Client: What is the target?

Consultant: A YmaF family protein from Aneurinibacillus, possibly just one domain of it.

Client: I have a 70-residue minibinder to start from.

Target sequence: MKKNKYHGHDIEFVNSWSRQGPPHRHPYSTETSFDDGHTHLMSGVTSIASGGLDNHVHYYEGTTSFRDGHVHYYRGMTGPAIPLPEGGHIHEFEGQTTFNDGHIHYYRGRTGKGY

Starting binder: LRITFDNLNFDPNDPSFRRDAAAAIRRAAPGAERAEVMPAPRDLDGNEYIGALVTRDGRTEPMLFRHTPR

The predicted pose of the binder on its target:
């Protein structure tokens, strides 16, 4: 008989030592996965955070656009800063929405530049 | 320490996950009172992460953790 279940989890804090740079936040706009015959739009602005290019993250939360008679909610943390060649940085994000109207949606995207 | 879990891509009721997440949060934020665990993106190498909003001494701060199931 085969087991599909994990026996433990290594969970390690990512060191976020950079406190350089001014407080800032990032806009985002993306479309969820196509599930249950539709998509939703996710847009908003992340939490404010300070930090350098390699070590800081933002949290984000919101409500999707209203589609097919309902909405979904989402919360998540971005990945670390990704520097841009022209200067500034962005973050990646991905996750899934709450279960509403009998389904969920998945999402992934990149933020805009911080401001 | 009270821990809640939001929108994770795996079974958040896995007792080993709850135990290991709590231990990691206590190590990174001694004296934490509450934590809200949530999704974070995997990186290009496929490493998985989780995020947590951790409350300690009346302050809430975002934290990122690398997550490797075993």
């Amino acid at each position: 008989m085969k087991k599909n279940k994990y026996h433990g989890h290594d969970i390690e804090f990512v060191n976020s030592w950079s406190r350089q740079g001014p407080p800032h936040r990032h806009p985002y706009s993306t479309e969820t996965s196509f599930d249950d015959g539709h998509t939703h739009l996710m847009s908003g602005v992340t939490s404010i955070a300070s930090g350098g290019l390699d070590n800081h993250v933002h949290y984000y939360e919101g409500t999707t656009s209203f589609r097919d008679g309902h909405v979904h909610y989402y919360r998540g943390m971005t990945g670390p800063a990704i520097p841009l060649p022209e200067g500034g940085h962005i973050h990646e994000f991905e996750g899934q929405t709450t279960f509403n109207d009998g389904h969920i949606h998945y999402y992934r995207g990149r933020t805009g530049k911080g401001y | 320490l009270r821990i809640t879990f939001d929108n994770l891509n795996f079974d958040p009721n896995d007792p080993s996950f709850r135990r290991d997440a709590a231990a990691a949060i206590r190590r990174a934020a001694p004296g934490a009172e509450r934590a809200e665990v949530m999704p974070a993106p995997r990186d290009l190498d496929g490493n998985e992460y989780i995020g947590a909003l951790v409350t300690r001494d009346g302050r809430t701060e975002p934290m990122l953790f690398r997550h490797t199931p075993r």

Where does it sit?

Consultant: Along the target strand from H7 to F13, and against neighbouring strands and loops around R75 to P80 and E92 to Q96. Every structure and binding outcome here is computed, not measured.

Client: Each round mutates the running best. First is L64->E + R66->L, in binder strand 4. L64 touches target V14, V57 and P80, and R66 forms a salt bridge with target E12. Is predicted binding gained or reduced?

Consultant: Greatly reduced, and the binder has no reliable placement. Putting a charge among nonpolar residues and removing a salt bridge could both contribute.

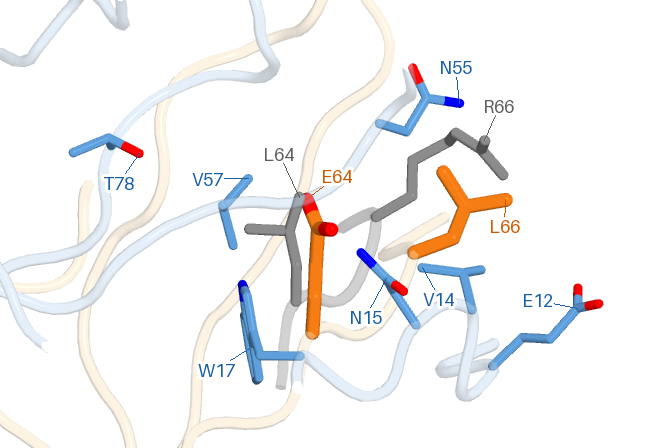
L64->E + R66->L near target E12, V14 and V57, with old side chains gray, new ones orange and target residues blue. Each close-up shows one of several predicted models, with close polar atoms joined by dashes; only those that persist from model to model count as bonds in the text.

Client: Next is F17->Q + R66->I. F17, in the binder's helix, rests against target H9 and I11, while R66 pairs with target E12. Is this variant predicted to bind more strongly?

Consultant: No, it appears to bind more weakly, with an uncertain position. Glutamine probably covers I11 less well than an aromatic ring, and isoleucine cannot pair with a carboxylate.

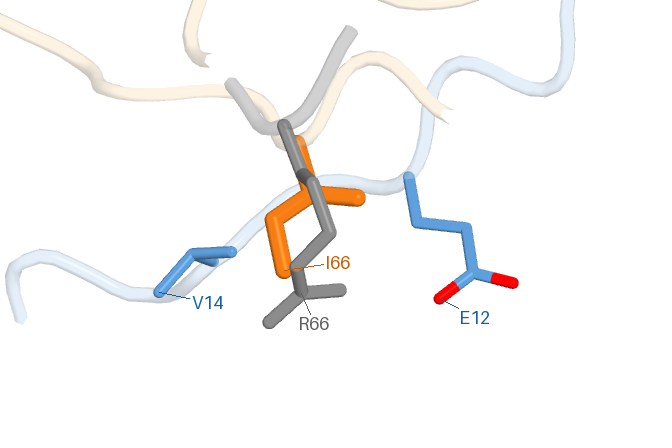
R66->I near target E12 and V14.

Client: Take P41->D + L53->G. The loop residue P41 nestles against target T78, G79 and E92 to E94, and L53, in strand 3, touches target Y59. What's the predicted effect on binding?

Consultant: Negative, strongly so. No dependable complex emerges. Aspartate may be repelled by the target's two glutamates, while glycine removes a nonpolar contact and may loosen the strand.

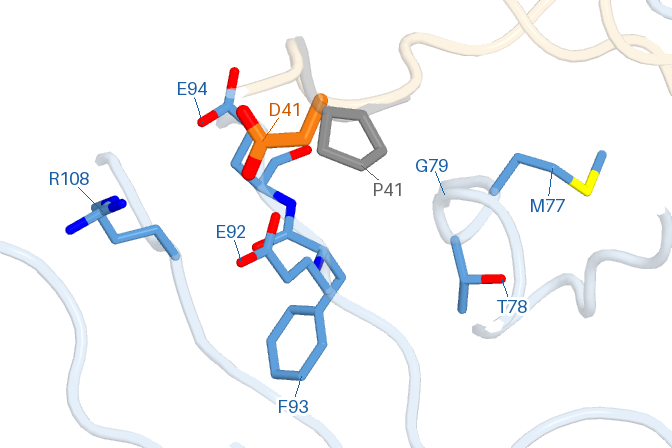
P41->D, overlaid on the earlier pose, near target T78, E92, F93 and E94.

Client: Quick question: does M38->N + F65->L improve modelled binding? M38, in strand 2, lies across target R75 to M77, and F65, in strand 4, covers target I11 to F13.

Consultant: No, it is predicted to bind worse. L65 keeps the same partners, but N38 only grazes target G76 and M77. Despite new contacts elsewhere, binder D6 loses its salt bridge to target R75, and binder P39 its backbone bond to target M77. The smaller side chains may fill the interface less well.

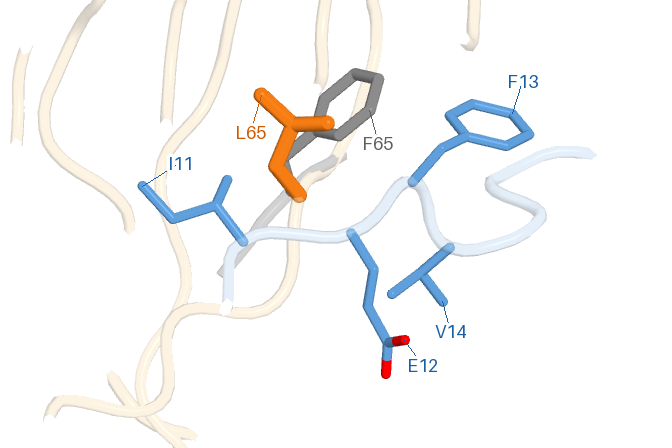
F65->L beside target I11, E12 and F13.

Client: Does P12->V + S16->A improve predicted recognition of the target? P12 is in a loop with no lasting target contact, and S16, in the helix, hydrogen-bonds to target H9.

Consultant: Yes, modelled recognition improves, and this becomes the running best. V12 makes no lasting contact either, and A16 just brushes target H7 to H9, so that hydrogen bond seems dispensable. The contacts don't explain the gain, though alanine may stabilize the helix.

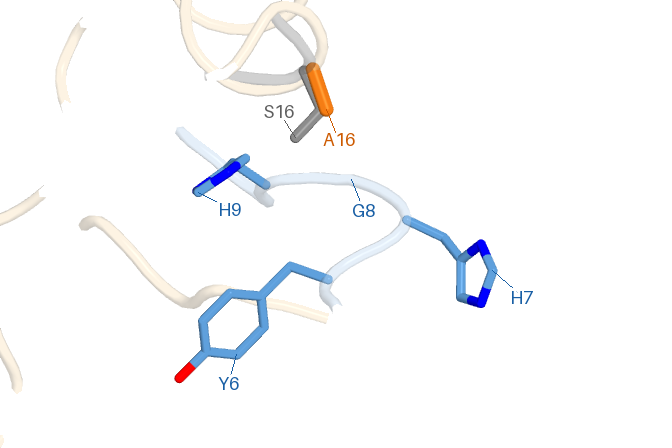
S16->A near target H7, G8 and H9.

Client: Consider N9->V + R70->H. The loop residue N9 skims target Q96 and Y106. R70, ending strand 4, makes backbone bonds to target H7 and G8 and a salt bridge to D10. Which way does predicted binding move?

Consultant: Downward: it deteriorates. V9 has no persistent contact. H70 keeps the backbone bonds but offers target D10 only a hydrogen bond, and binder D6 loses its salt bridge to target R75. Histidine, shorter and mostly neutral, may be a poor substitute for arginine.

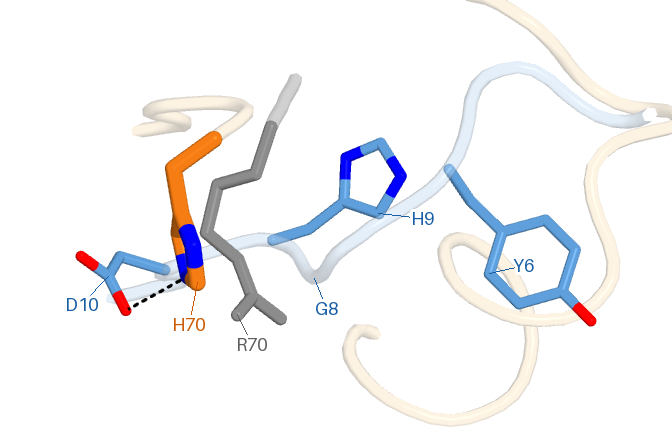
R70->H beside target G8, H9 and D10.

Client: With P41->E + G51->K, is predicted binding gained or reduced? P41 sits against target T78, G79 and E92 to E94, and G51, in strand 3, is just within reach of target M77.

Consultant: Sharply reduced, with no trustworthy pose. Another acid faces the target's glutamates, and lysine may not fit where glycine sits.

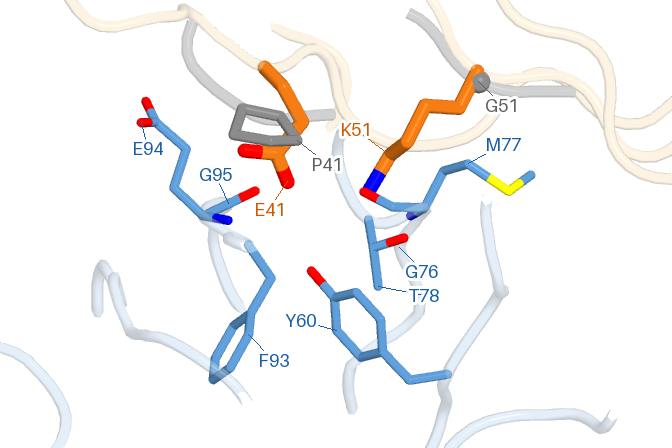
P41->E + G51->K, overlaid on the earlier pose, near target M77, F93 and E94.

Client: What about P41->E + R42->K? P41 has those same contacts, and its loop neighbour R42 forms a salt bridge with target E94. Is this predicted to bind more strongly?

Consultant: No, it appears to bind far more weakly, again without a clear placement. Lysine preserves the positive charge, so suspicion falls on the shared P41->E, although it is never tested alone.

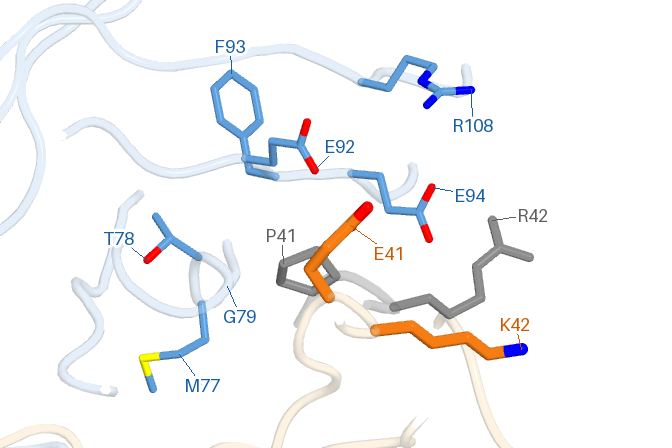
P41->E + R42->K near target E92, F93 and E94.

Client: Now L44->R + T68->K. L44 is a loop residue without regular target contact, and T68, in strand 4, pairs its backbone with target D10. What's the predicted effect?

Consultant: Positive. This becomes the running best, carrying V12 and A16 along. R44 has no regular contact, and K68 keeps the backbone pairing. Binder L8 and L64 gain hydrogen bonds to target Q96 and N15, respectively. Added positive charge may suit the target's nearby acids, but neither new residue forms a salt bridge, so the cause is unclear.

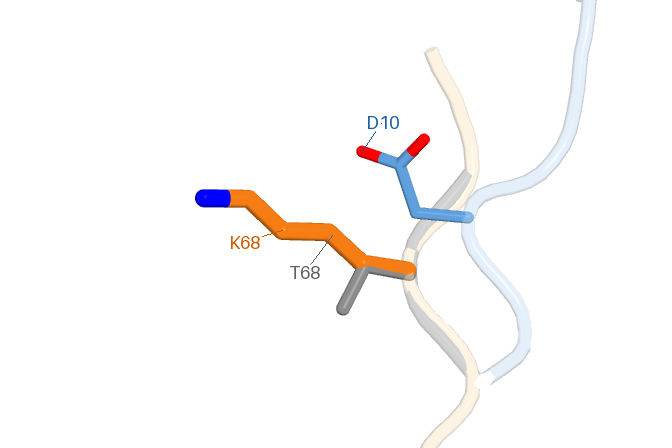
T68->K beside target D10.

Client: Does D20->E + A21->G make predicted binding better? Both are in the helix, where D20 hydrogen-bonds to the backbone of target H9 and A21 lightly touches target I11.

Consultant: No, it is expected to bind much worse. Neither new residue holds a contact. Binder I3 now pairs with target I11, and links to target R75 and Q96 disappear, suggesting a different docking arrangement. Glutamate may be too long for the H9 bond, and glycine may weaken the helix.

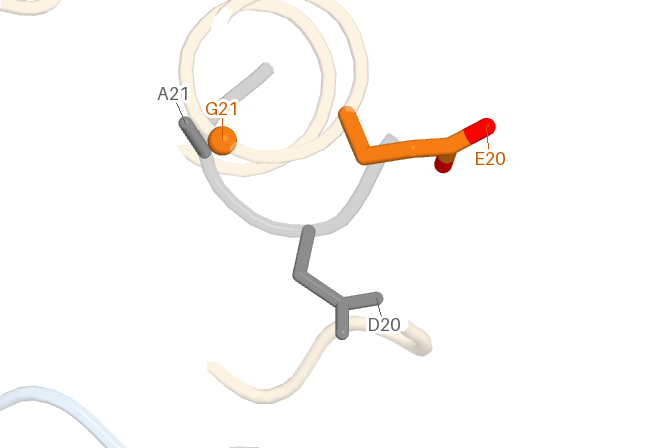
D20->E + A21->G, with the old binder overlaid on the new pose and no target residue near enough to draw.

Client: Does D14->T + Y49->L improve modelled recognition? D14, in a loop, hydrogen-bonds to target H9, and Y49, in strand 3, leans on target V14.

Consultant: No, predicted recognition worsens greatly. Both contacts vanish and the binder repositions, pairing its L1 and I3 with target F13 and I11. The original side chains may help select which binder strand meets the target.

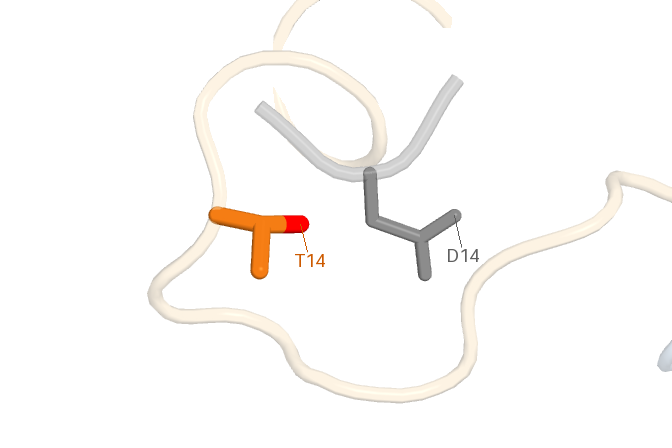
D14->T, with the old binder overlaid on the new pose and no target residue near enough to draw.

Client: In one binder loop, we have P39->S + P41->K. P39 makes a backbone bond to target M77 and touches G95, while P41 meets target T78, G79, F93 and E94. Which direction does predicted binding take?

Consultant: Steeply downward. K41 gains a salt bridge to target E92, but S39 loses the backbone bond. Complementary charge doesn't rescue this pair, which suggests that the rigid prolines shape the loop to fit.

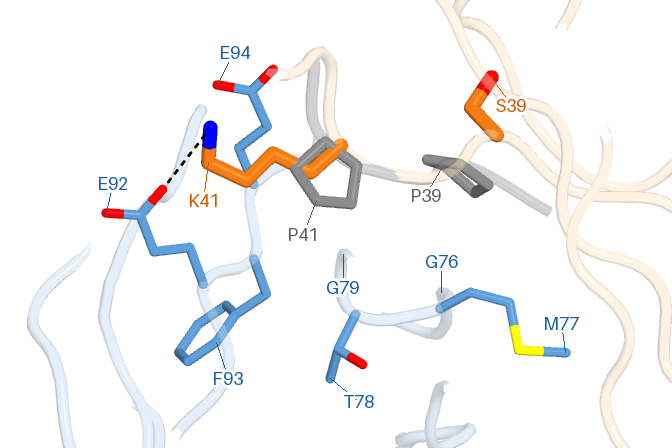
P39->S + P41->K near target M77, E92 and E94.

Client: Back in strand 4, is predicted binding gained or reduced with F65->L + R66->M? F65 covers target I11 to F13. R66 touches target V14 and holds E12 by both backbone and salt bridge.

Consultant: Heavily reduced. L65 keeps its partners and M66 its backbone bond, but the salt bridge and V14 contact go, as does binder L64's hold on target N15. Every nonpolar replacement for R66 accompanies a predicted decline, so its charge probably matters.

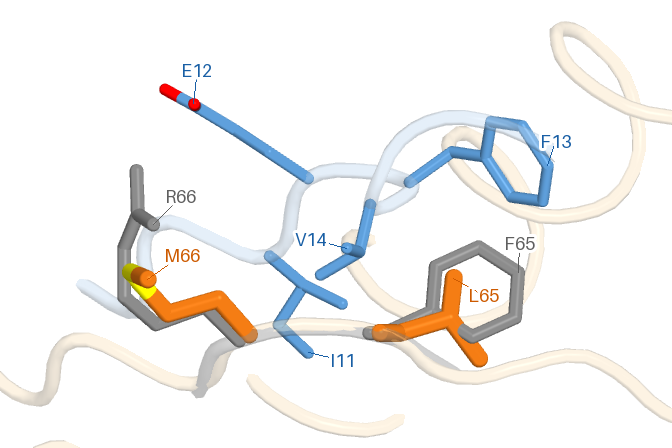
F65->L + R66->M beside target I11, E12, F13 and V14.

Client: Is L8->S + R70->K predicted to bind more strongly? L8, in a loop, bonds through its backbone to target Q96, and R70 engages target H7, G8 and D10.

Consultant: No, it appears to bind far more weakly. Yet S8 keeps the Q96 bond and K70 the D10 salt bridge, so local contacts explain little. Elsewhere, binder D6 and M38 lose target R75. Leucine may support the binder's fold, or arginine's shape may matter beyond its charge.

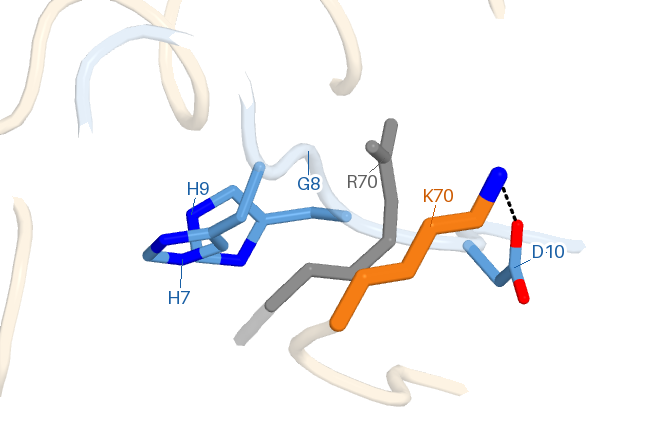
R70->K beside target H7, G8 and D10.

Client: What's the predicted effect of A40->I + P62->F? A40, in a loop, grazes target M77 and E94, and P62, in strand 4, touches target V57 and M77.

Consultant: Negative, by a wide margin. I40 meets target M77 and T78, and F62 reaches target W17, S47, Y59 and M77. However, binder P39 loses its backbone bond to target M77, and binder R27 its bond to target I11. The extra bulk may push the binder off its original seat.

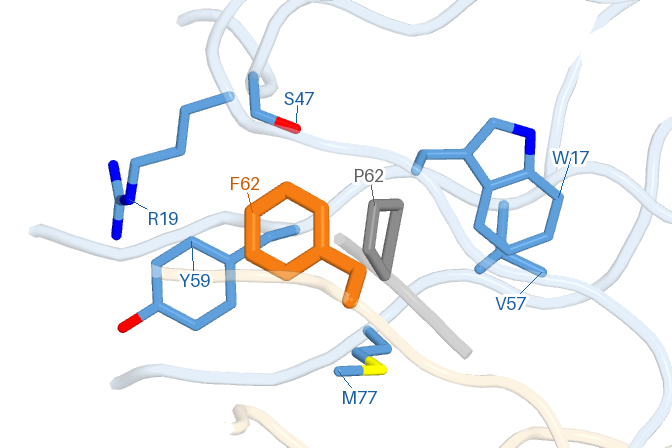
P62->F among target W17, S47, V57, Y59 and M77.

Client: Does L8->F + E36->P improve modelled binding? L8 has its backbone bond to target Q96, and E36, in strand 2, forms a salt bridge with target R75.

Consultant: No, it is predicted to bind worse. Both interactions dwindle to glancing contact. Proline has no charge to offer R75 and may distort the strand, while phenylalanine may be too bulky for its loop.

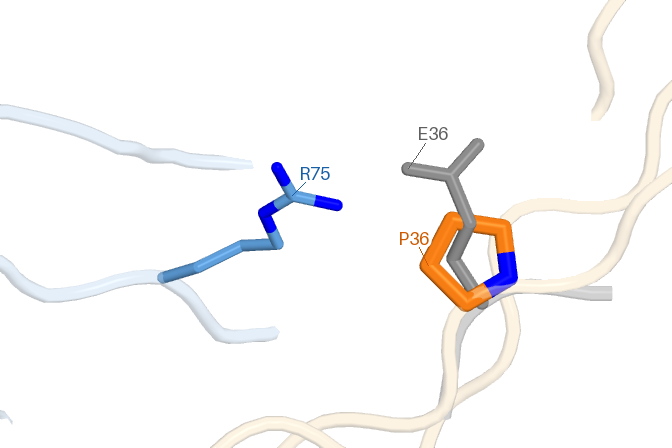
E36->P beside target R75.

Client: Does P41->W + L64->I improve predicted recognition? P41 contacts target T78, G79, F93 and E94. L64 touches target V14, N15 and P80, with backbone bonds to the first two.

Consultant: No, modelled recognition worsens greatly. W41 lies against target V57, G79 and P80, leaving F93 and E94. I64 keeps the V14 backbone bond and touches target V57, but loses N15 and P80. Binder P39's bond to target M77 also goes. Both residues remain nonpolar, so shape is the likely problem.

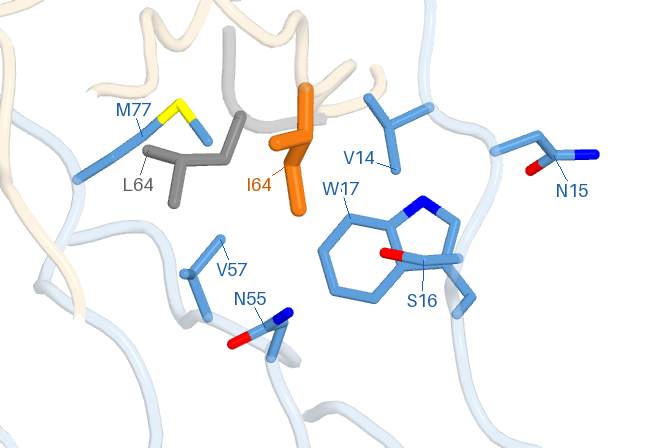
L64->I near target V14, N15 and V57.

Client: Which design is best overall?

Consultant: The one carrying P12->V + S16->A + L44->R + T68->K. It is predicted to bind far better than the start, with a confidently modelled interface.

Final binder: LRITFDNLNFDVNDPAFRRDAAAAIRRAAPGAERAEVMPAPRDRDGNEYIGALVTRDGRTEPMLFRHKPR

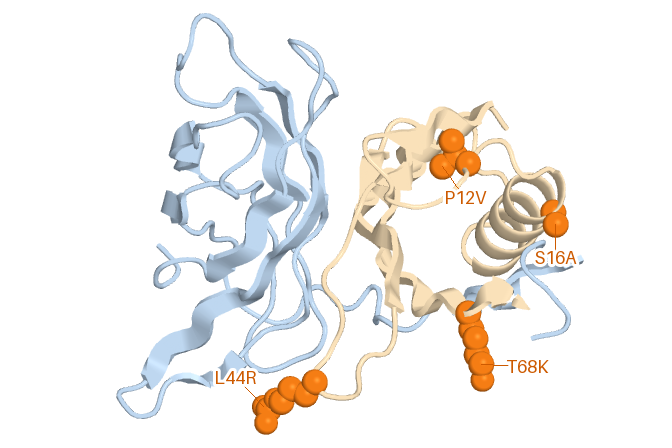
The final complex, with the target pale blue, the binder pale orange and side chains that differ from the start as orange spheres.

Client: So what does this target want from a binder?

Consultant: The predictions favor a binder strand, from L64 to R70, paired with the target's H7 to V14 stretch. They favor leucine at binder 64, an aromatic ring at 65, and arginines at 66 and 70 facing target E12 and D10. Alongside, binder D14 and D20 hydrogen-bond to target H9, and binder F17 covers target H9 and I11.

On the other side, they favor acids at binder 6 and 36 for target R75, methionine at 38, and prolines at 39 and 41 against target M77 to G79 and F93 to G95.

They disfavor charge or bulk at binder 41, nonpolar replacements at 66, and enlarging 40 and 62 together. The predicted gains come from peripheral mutations that leave the main contacts intact. Because the mutations all come in pairs, each single-position preference remains an inference.